# Changing an antibody Fv against UPF0248 protein DRO12_01760

The target is UPF0248 protein DRO12_01760 from a Thermoprotei archaeon.

Target sequence: MLKGKTMREAINSILWNQRESKERYSLLVLDRFDGIIEIPLREVERVDRGYIYFRDPPGKFIPIHRVRAILKDGEIVWSRRKST

Starting Fv: VH: QVQLVQSGAEVKKPGSSVKVSCKASGGIISYDAVSWVRQAPGQGLEWMGWILLLLDMINYAQKFQGRVIITADESSNTAYMELNSLKSEDTAVYYCAKAELVRQPSGTYRLRMDKDIWGQGTMVTVSS VL: DIVLTQTPLSLPVSLGDQASISCRSSQSLVLSDGNSYLHWYLQKPGQSPKLLIYKASNRVSGVPDRFSGSGSGTDFTLKISRVEAEDLGVYFCSQLDLLGPITFGAGTKLELK

This is the structural model for those sequences.
């Protein structure tokens, strides 16, 4: 489960888990011009402490704090809201 | 349907604080943007901030930054606005307003504007 | 910050008159979906504001068709084709986008001559 993980840990747990289908996941991301947008997780190449890097276009990245939630099959499975 | 019910009128002294509640019924507060707007007597509308609890997003108007605290409690389905260091010019009716976050076919999320819902308002009077 | 400038600030009318209220934005309100995110509210005395028109020209369900909104980008107009007594009050334009500050015009008081 993704509860209790940081955003980076949650994304990495999906990206590097060979038993997970990345196609079921997407991210809700703050965009300066479009508000909140949904980005399929399959478009994410990697994540570090500060940024999320995308496959297309190559070299595209955004600050990780712009990612507000992770969706699985259209439903939120991780959000920045803390329950504790 | 969905209603926002605010706490009752308050009379406060300068330098004190006020905390206004906004309880939702017929909907879930944590999934929606809740804005706080005030109106001084005979004046226009002044936005104070909004909260979208689900995404842990809060935005305060620059004028109120440092004096306003906007929170929400999912268990009680209630949003709160606290205004500190009250002055006589803070005398106003305080409104909460709610809009639903909706996914569009493009994958962009927008507020649903045709269901804009307002609370009844809370009069806060600041006088010695 | 976006500034909304309403004109006129006071609009005295007789019942049955046409009324026209202008709202100008300091910046374009067009978002990536091509819509202008400018909204119109009516506030009657002692009441909270009520939404009349959203996204420049769309009437909220139950709003009479004598109300119409027009405009795009920075210049917007609210028209009332035949003013009735229930239309009196203060009209505000507003811009609302998910991420930015919400802005209101100063208001236009529609009142009897």
């Amino acid at each position: 489960m993704l509860k209790g993980k940081t955003m980076r840990e949650a994304i990495n747990s999906i990206l590097w888990n060979q038993r997970e289908s990345k196609e079921r996941y997407s991210l809700l991301v703050l965009d300066r011009f479009d508000g909140i947008i949904e980005i399929p997780l399959r478009e994410v190449e990697r994540v570090d402490r500060g940024y999320i890097y995308f496959r297309d276009p190559p070299g595209k990245f955004i600050p990780i704090h712009r990612v507000r939630a992770i969706l699985k099959d259209g439903e939120i499975v991780w959000s920045r809201r803390k329950s504790t | 349907q969905v209603q926002l019910v605010q706490s009752g009128a308050e009379v406060k002294k300068p330098g004190s604080s006020v905390k206004v509640s906004c309880k939702a019924s017929g909907g879930i507060i944590s999934y929606d943007a809740v804005s706080w707007v005030r109106q001084a007597p005979g004046q226009g509308l002044e936005w104070m901030g909004w909260i979208l609890l689900l995404l842990d997003m809060i935005n305060y108007a620059q004028k109120f930054q440092g004096r306003v605290i906007i929170t929400a409690d999912e268990s009680s389905n209630t949003a709160y606005m606290e205004l500190n260091s009250l002055k006589s010019e803070d005398t106003a009716v305080y409104y909460c307003a709610k809009a639903e976050l909706v996914r569009q076919p493009s994958g962009t999320y927008r507020l649903r504007m045709d269901k804009d819902i307002w609370g009844q308002g809370t009069m806060v009077t600041v006088s010695s | 910050d976006i500034v909304l400038t309403q004109t006129p600030l006071s609009l005295p009318v007789s019942l049955g008159d046409q009324a026209s209220i202008s709202c100008r934005s300091s910046q374009s309100l067009v978002l990536s979906d091509g819509n202008s995110y400018l909204h119109w509210y009516l506030q009657k005395p002692g009441q909270s504001p009520k939404l009349l028109i959203y996204k420049a020209s769309n009437r909220v369900s139950g709003v009479p068709d004598r109300f119409s909104g027009s405009g795009s980008g920075t210049d917007f107009t609210l028209k009332i084709s035949r003013v009735e007594a229930e239309d009196l009050g203060v009209y505000f334009c507003s811009q609302l986008d998910l991420l930015g500050p919400i802005t209101f015009g100063a208001g236009t008081k529609l009142e009897l001559k």

Every structure here is predicted, and every reported effect is computed from those structures rather than measured. H: and L: mark the binder's heavy and light chains, each numbered sequentially; unprefixed residues belong to the target.

At the start, CDR-H3 runs along a target strand, pairing backbones with I36 and E38, while H:R103 forms a salt bridge to E38. CDR-H2 lies against I36, R68, I76 and the stretch from S79 to R81, where framework residue H:E74 adds a salt bridge to R81. The light chain meets L30 and the turn from D34 to I36. Each round alters the template, meaning the best design so far.

Round 1. H:G107L places a side chain on a CDR-H3 glycine whose backbone hydrogen-bonds to that of E38. The binder with this change is predicted to be a stronger hit and becomes the template. Leucine keeps the bond and also packs against E38, probably covering surface that glycine leaves bare.

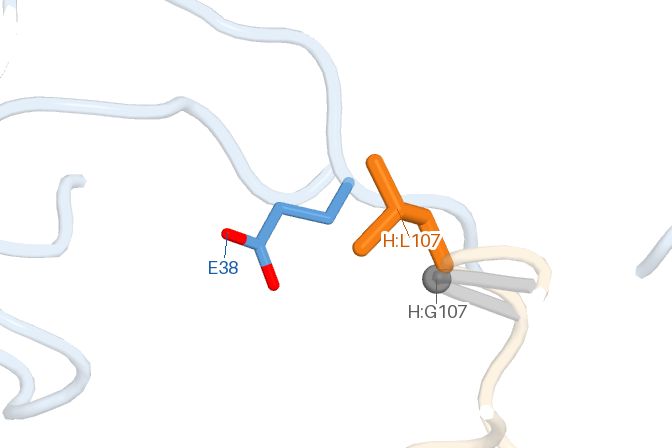
H:G107L beside E38, with the old residue in gray, the new in orange and the target in blue. Dashes in these pictures mark polar contacts in a single prediction; only those that persist from model to model count as bonds in the text.

Round 2. H:A99G+H:L107G+L:L96N+L:D97I removes that leucine from E38 and alters three CDR3 residues with no lasting target contact. The prediction is that this variant will lose affinity, so the template stays. The packing on E38 disappears, as do the bonds from H:L54 and H:E74 to R81, although H:R110 gains a salt bridge to D34. Undoing round 1 plausibly contributes, but the other changes may too.

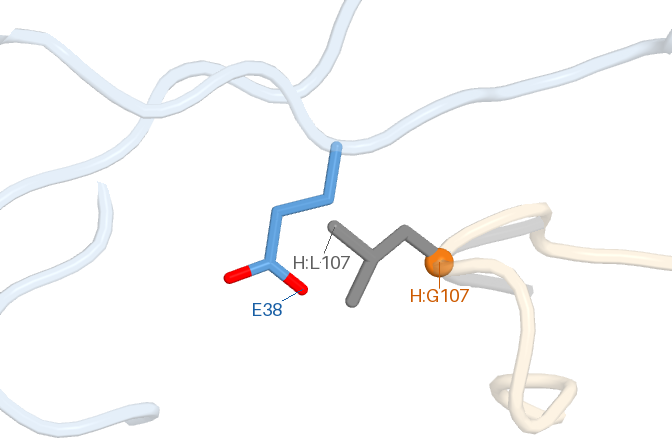
H:L107G beside E38.

Round 3. H:L54D+H:D56R+H:L101I+L:L98F replaces a leucine resting on I76 and S79, an aspartate salt-bridged to K82, and two leucines near I36. The variant probably binds far worse, according to the model, and is dropped. No reliable pose emerges. A charge against hydrophobic I76 and an arginine beside R80 and K82 are both plausible liabilities, though neither is tested alone.

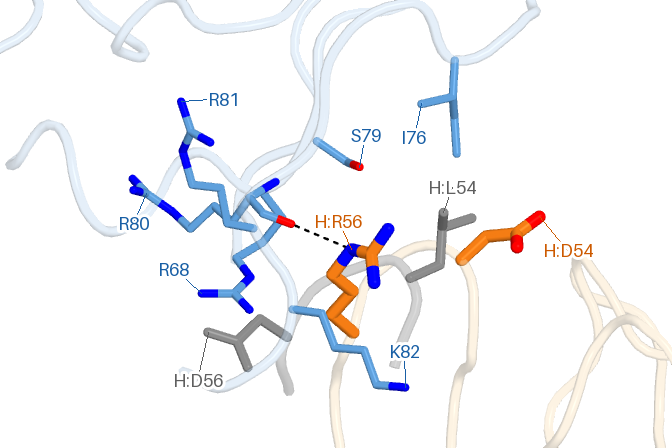
H:L54D and H:D56R with R68, I76 and S79 through K82.

Round 4. H:D56G removes the CDR-H2 side chain that lies against R80 and pairs with K82. One would expect this variant to bind about as tightly as the template, which is retained. The backbone bond to R68 survives, another forms with R80, and H:L53 settles against K82. These contacts may offset the lost salt bridge, or that bridge may be worth little.

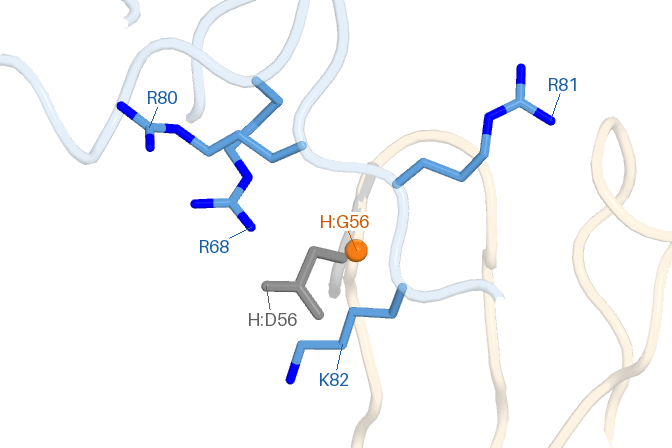
H:D56G with R68, R80, R81 and K82.

Round 5. H:L107I swaps the leucine on E38 for its isomer. The variant is predicted to be affinity-lowering and is set aside. Isoleucine keeps both the backbone bond and the packing, so the contacts do not explain the loss. Branching closer to the backbone may fit less well here.

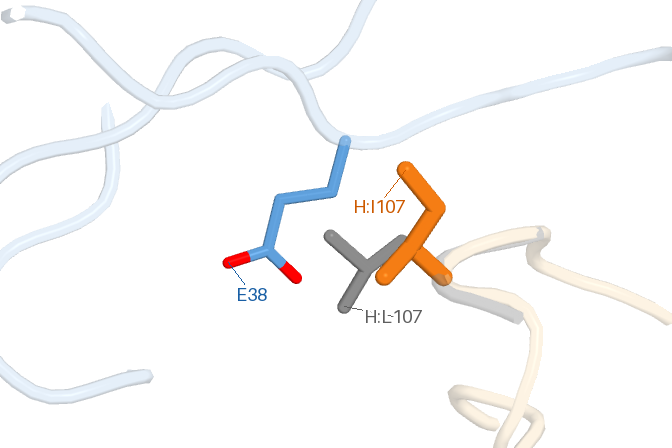
H:L107I beside E38.

Round 6. H:L52W enlarges a CDR-H2 residue that only grazes I36. This binder is modelled as a weaker hit than the template and is not kept. Tryptophan does pack against I36, but H:D56 stops packing on K82. The large ring may nudge the rest of the loop out of place.

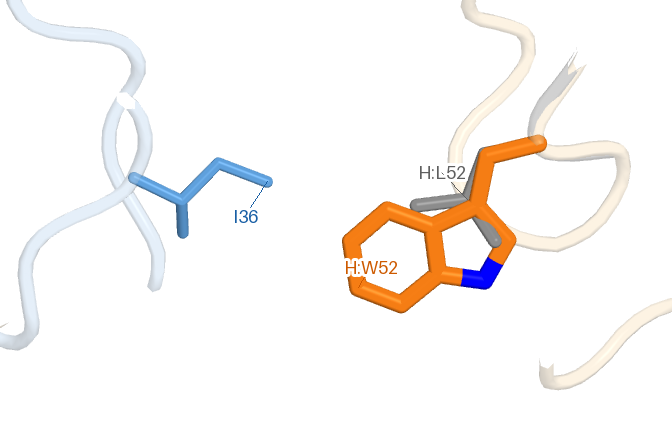
H:L52W beside I36.

Round 7. H:Y31N+H:T108I changes a CDR-H1 tyrosine that brushes R81 and a CDR-H3 threonine that rests on I37 in the template. The variant is expected to gain affinity and becomes the new template. Asparagine still only brushes R81, while isoleucine lies against D34. A better fit at that turn is plausible, but either change could be responsible.

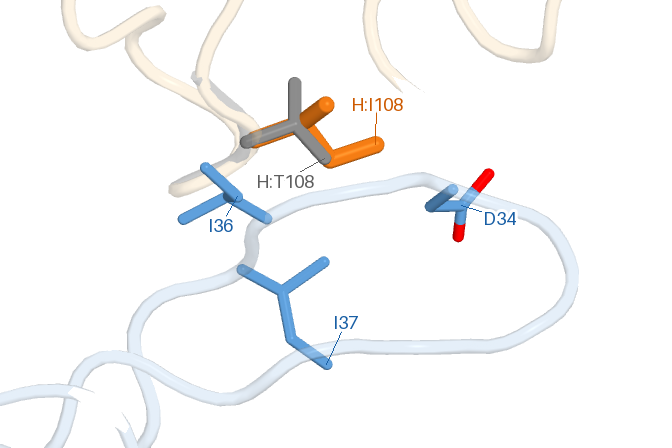
H:T108I with D34, I36 and I37.

Round 8. H:S30R+H:D56V+H:L107E+H:Y109F alters a serine near R81, the aspartate paired with K82, the leucine now covering E38 and P40, and a tyrosine that packs on L28 and I36 and hydrogen-bonds to E38. Predicted binding is far worse, and the template stands. The model finds no dependable pose. Glutamate beside E38 and arginine near R81 could each bring like charges together, and phenylalanine lacks the tyrosine's hydroxyl.

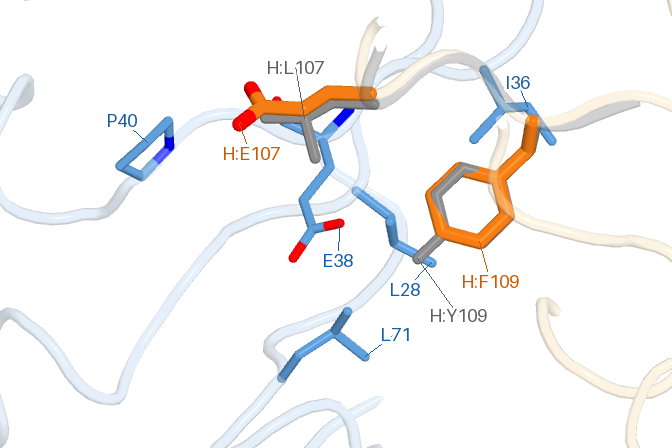
H:L107E and H:Y109F with L28, I36, E38 and P40.

Round 9. L:L99M changes a CDR-L3 leucine lying against R32 and G35. One would expect the variant to bind about as tightly as the template, which remains in place. Methionine keeps G35 and reaches L30 instead of R32, suggesting that this loop accepts either hydrophobic side chain.

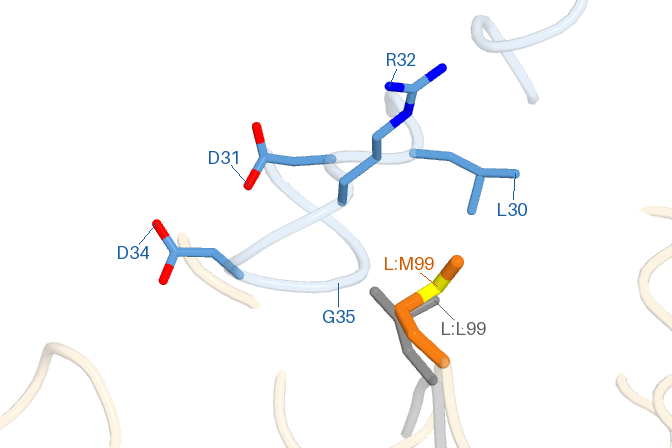
L:L99M with L30, R32, D34 and G35.

Round 10. H:L54Y+H:L101F+H:I108W+H:R110G puts aromatic rings in place of residues packed on I76, I36 and D34, and removes an arginine that hydrogen-bonds to the D34 backbone. The prediction marks this variant as strongly affinity-lowering, and it is discarded. Its pose is too uncertain to read. Crowding and the missing arginine are possible causes that cannot be separated.

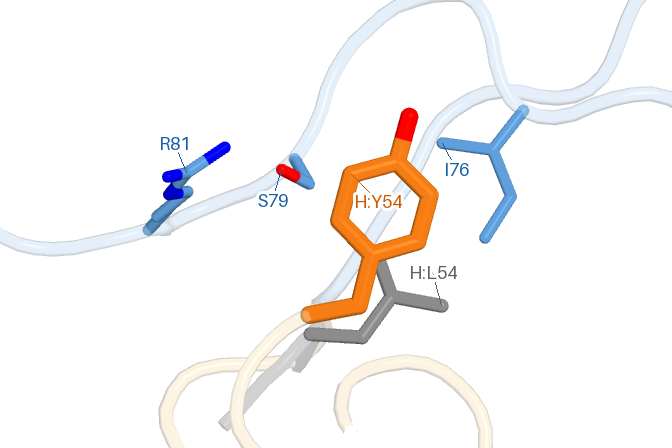
H:L54Y with I76, S79 and R81.

Round 11. H:L54F+H:L55Y+H:L107I+H:Y109T replaces the CDR-H2 leucines on I76 and on L28 and R68, the leucine on E38 and P40, and the tyrosine on L28 and I36. This binder is computed to be a much weaker hit, leaving the template unchanged. No trustworthy pose results. H:L107I is already unfavorable alone; the rings may also crowd CDR-H2, and threonine is probably too short to cover what tyrosine does.

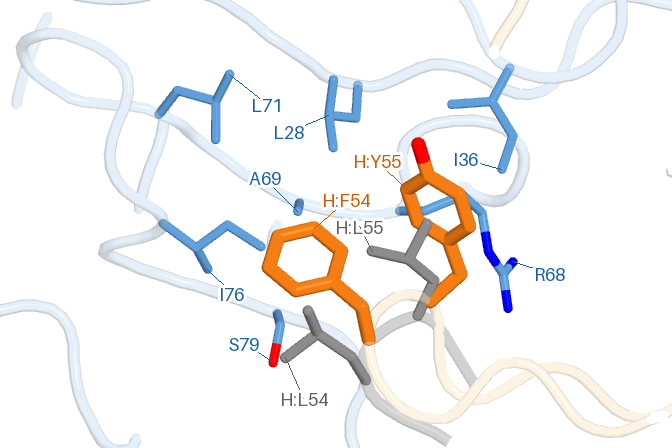
H:L54F and H:L55Y, overlaid on the template's pose, with L28, R68, I76 and S79.

Round 12. H:I28S makes a CDR-H1 residue with no persistent target contact small and polar. The variant is predicted to keep the affinity of the template and is not adopted. Serine also stays clear of the target, which probably explains the indifference.

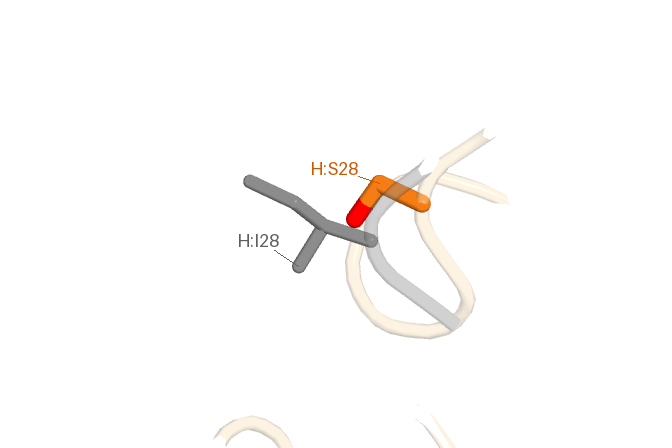
H:I28S, with no target residue near enough to draw.

Round 13. L:S32L replaces the CDR-L1 serine that hydrogen-bonds to D34. In the model this variant probably binds worse, so the serine stays. Leucine packs against D34 but cannot supply the bond, and the carboxylate likely prefers a polar partner here.

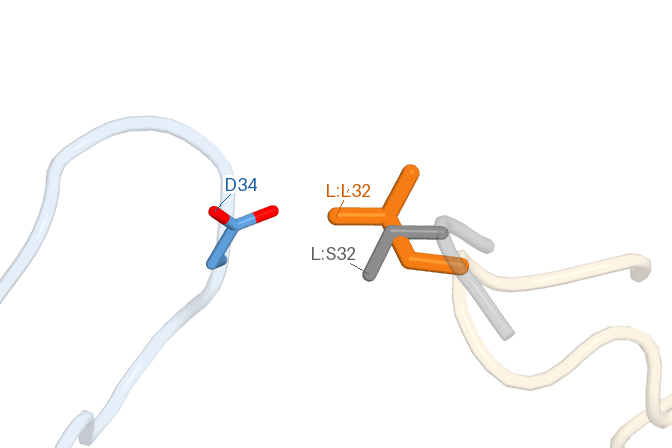
L:S32L beside D34.

Round 14. H:S30R+H:L53H+H:L55I+H:Y109F changes two residues at the fringe of R81, the leucine that packs on L28 and R68 and bonds to the R68 backbone, and the tyrosine bonded to E38. One would expect this variant to bind far more weakly, and it is not carried forward. Isoleucine trades L28 for I36 and loses the R68 bond. Phenylalanine packs broadly but loses the E38 bond, and H:L101 comes off I36. Arginine holds no contact, and histidine only skims R81. The lost hydrogen bonds may matter, though no change is isolated.

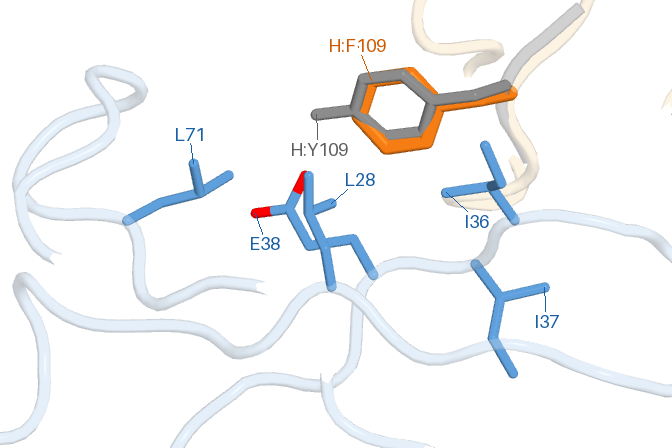
H:Y109F with L28, I36, I37 and E38.

Round 15. H:L52I+H:L55F+H:L107V+L:L98T replaces leucines that respectively graze I36, lie on L28 and R68, cover E38 and P40, and pack on I36. The variant is predicted to be sharply affinity-lowering, and the template is retained. The model cannot place it with confidence. Valine shares the early branch of the isoleucine in round 5, and threonine offers I36 less hydrophobic surface, but blame remains uncertain.

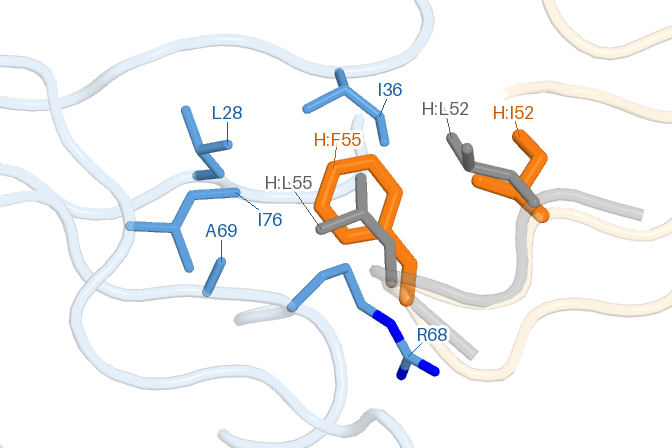
H:L52I and H:L55F with L28, I36, R68 and I76.

Round 16. H:I28S+H:L54I+H:D56G+L:G100Q changes the leucine on I76, the aspartate paired with K82, and two residues without steady target contacts. This binder is predicted to be a stronger hit and becomes the template. H:I54 keeps I76 and the bond to the S79 backbone while adding packing on R81. H:G56 keeps the R68 bond but gives up R80 and K82, and H:S28 and L:Q100 stay off the target. Since H:I28S and H:D56G each make little difference alone, the gain may come from H:L54I, from L:G100Q acting indirectly, or from the combination.

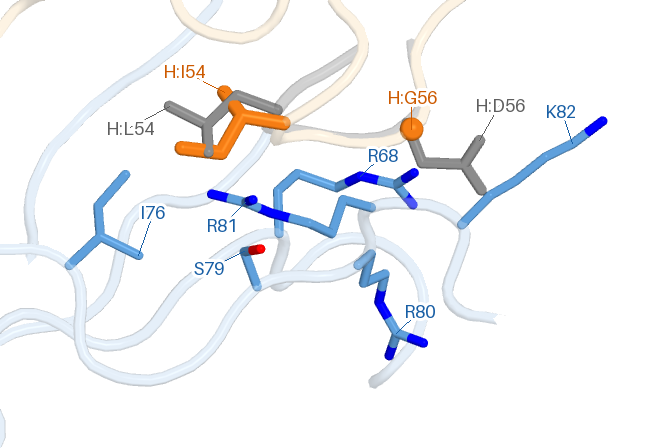
H:L54I and H:D56G with R68, I76 and S79 through K82.

Round 17. L:L96S shrinks a CDR-L3 leucine that has no regular contact with the target. The variant is expected to keep roughly the same affinity, so the template holds. Serine makes no contact either, and although L:L99 now rests against R32, that shift appears to add little.

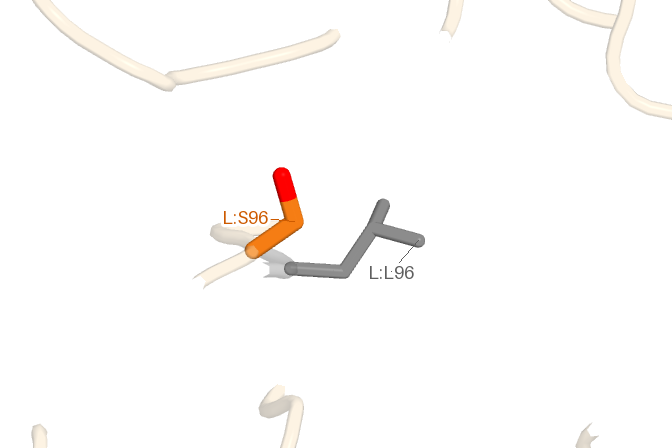
L:L96S, with no target residue close enough to show.

The best design overall is the round 16 template, carrying H:I28S+H:Y31N+H:L54I+H:D56G+H:G107L+H:T108I+L:G100Q. It is predicted to bind far better than the starting design, with moderate confidence in the modelled interface.

Final Fv: VH: QVQLVQSGAEVKKPGSSVKVSCKASGGSISNDAVSWVRQAPGQGLEWMGWILLILGMINYAQKFQGRVIITADESSNTAYMELNSLKSEDTAVYYCAKAELVRQPSLIYRLRMDKDIWGQGTMVTVSS VL: DIVLTQTPLSLPVSLGDQASISCRSSQSLVLSDGNSYLHWYLQKPGQSPKLLIYKASNRVSGVPDRFSGSGSGTDFTLKISRVEAEDLGVYFCSQLDLLQPITFGAGTKLELK

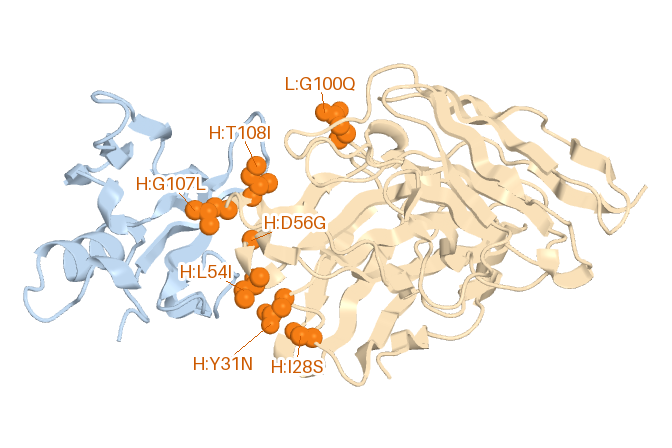
The final complex, with the target in pale blue, the binder in pale orange and side chains that differ from the start as orange spheres.

The predictions favor a binder that pairs CDR-H3 with the backbone of I36 and E38 and covers the surrounding surface. The clearest preference is for leucine at H:107, over E38 and P40. The favored design also keeps H:Y109 on L28 and I36 with its hydrogen bond to E38, H:R103 paired with E38, and H:M57 and L:L98 on I36. At D34, the predictions prefer a hydrogen-bonding serine at L:32, accompanied by H:I108 and H:R110, while L:99 takes leucine or methionine.

In CDR-H2, the favored designs use aliphatic side chains: isoleucine or leucine at H:54 against I76, and leucine at H:55 against L28 and R68. Backbone bonds to R68 and S79 hold this loop, with H:E74 meeting R81 nearby, and the salt bridge from H:56 to K82 appears dispensable.

The predictions disfavor isoleucine at H:107, tryptophan at H:52 and leucine at L:32. Rings at H:54 or H:55, like charges facing each other, and replacing H:Y109 also look risky, though that evidence comes only from combined changes.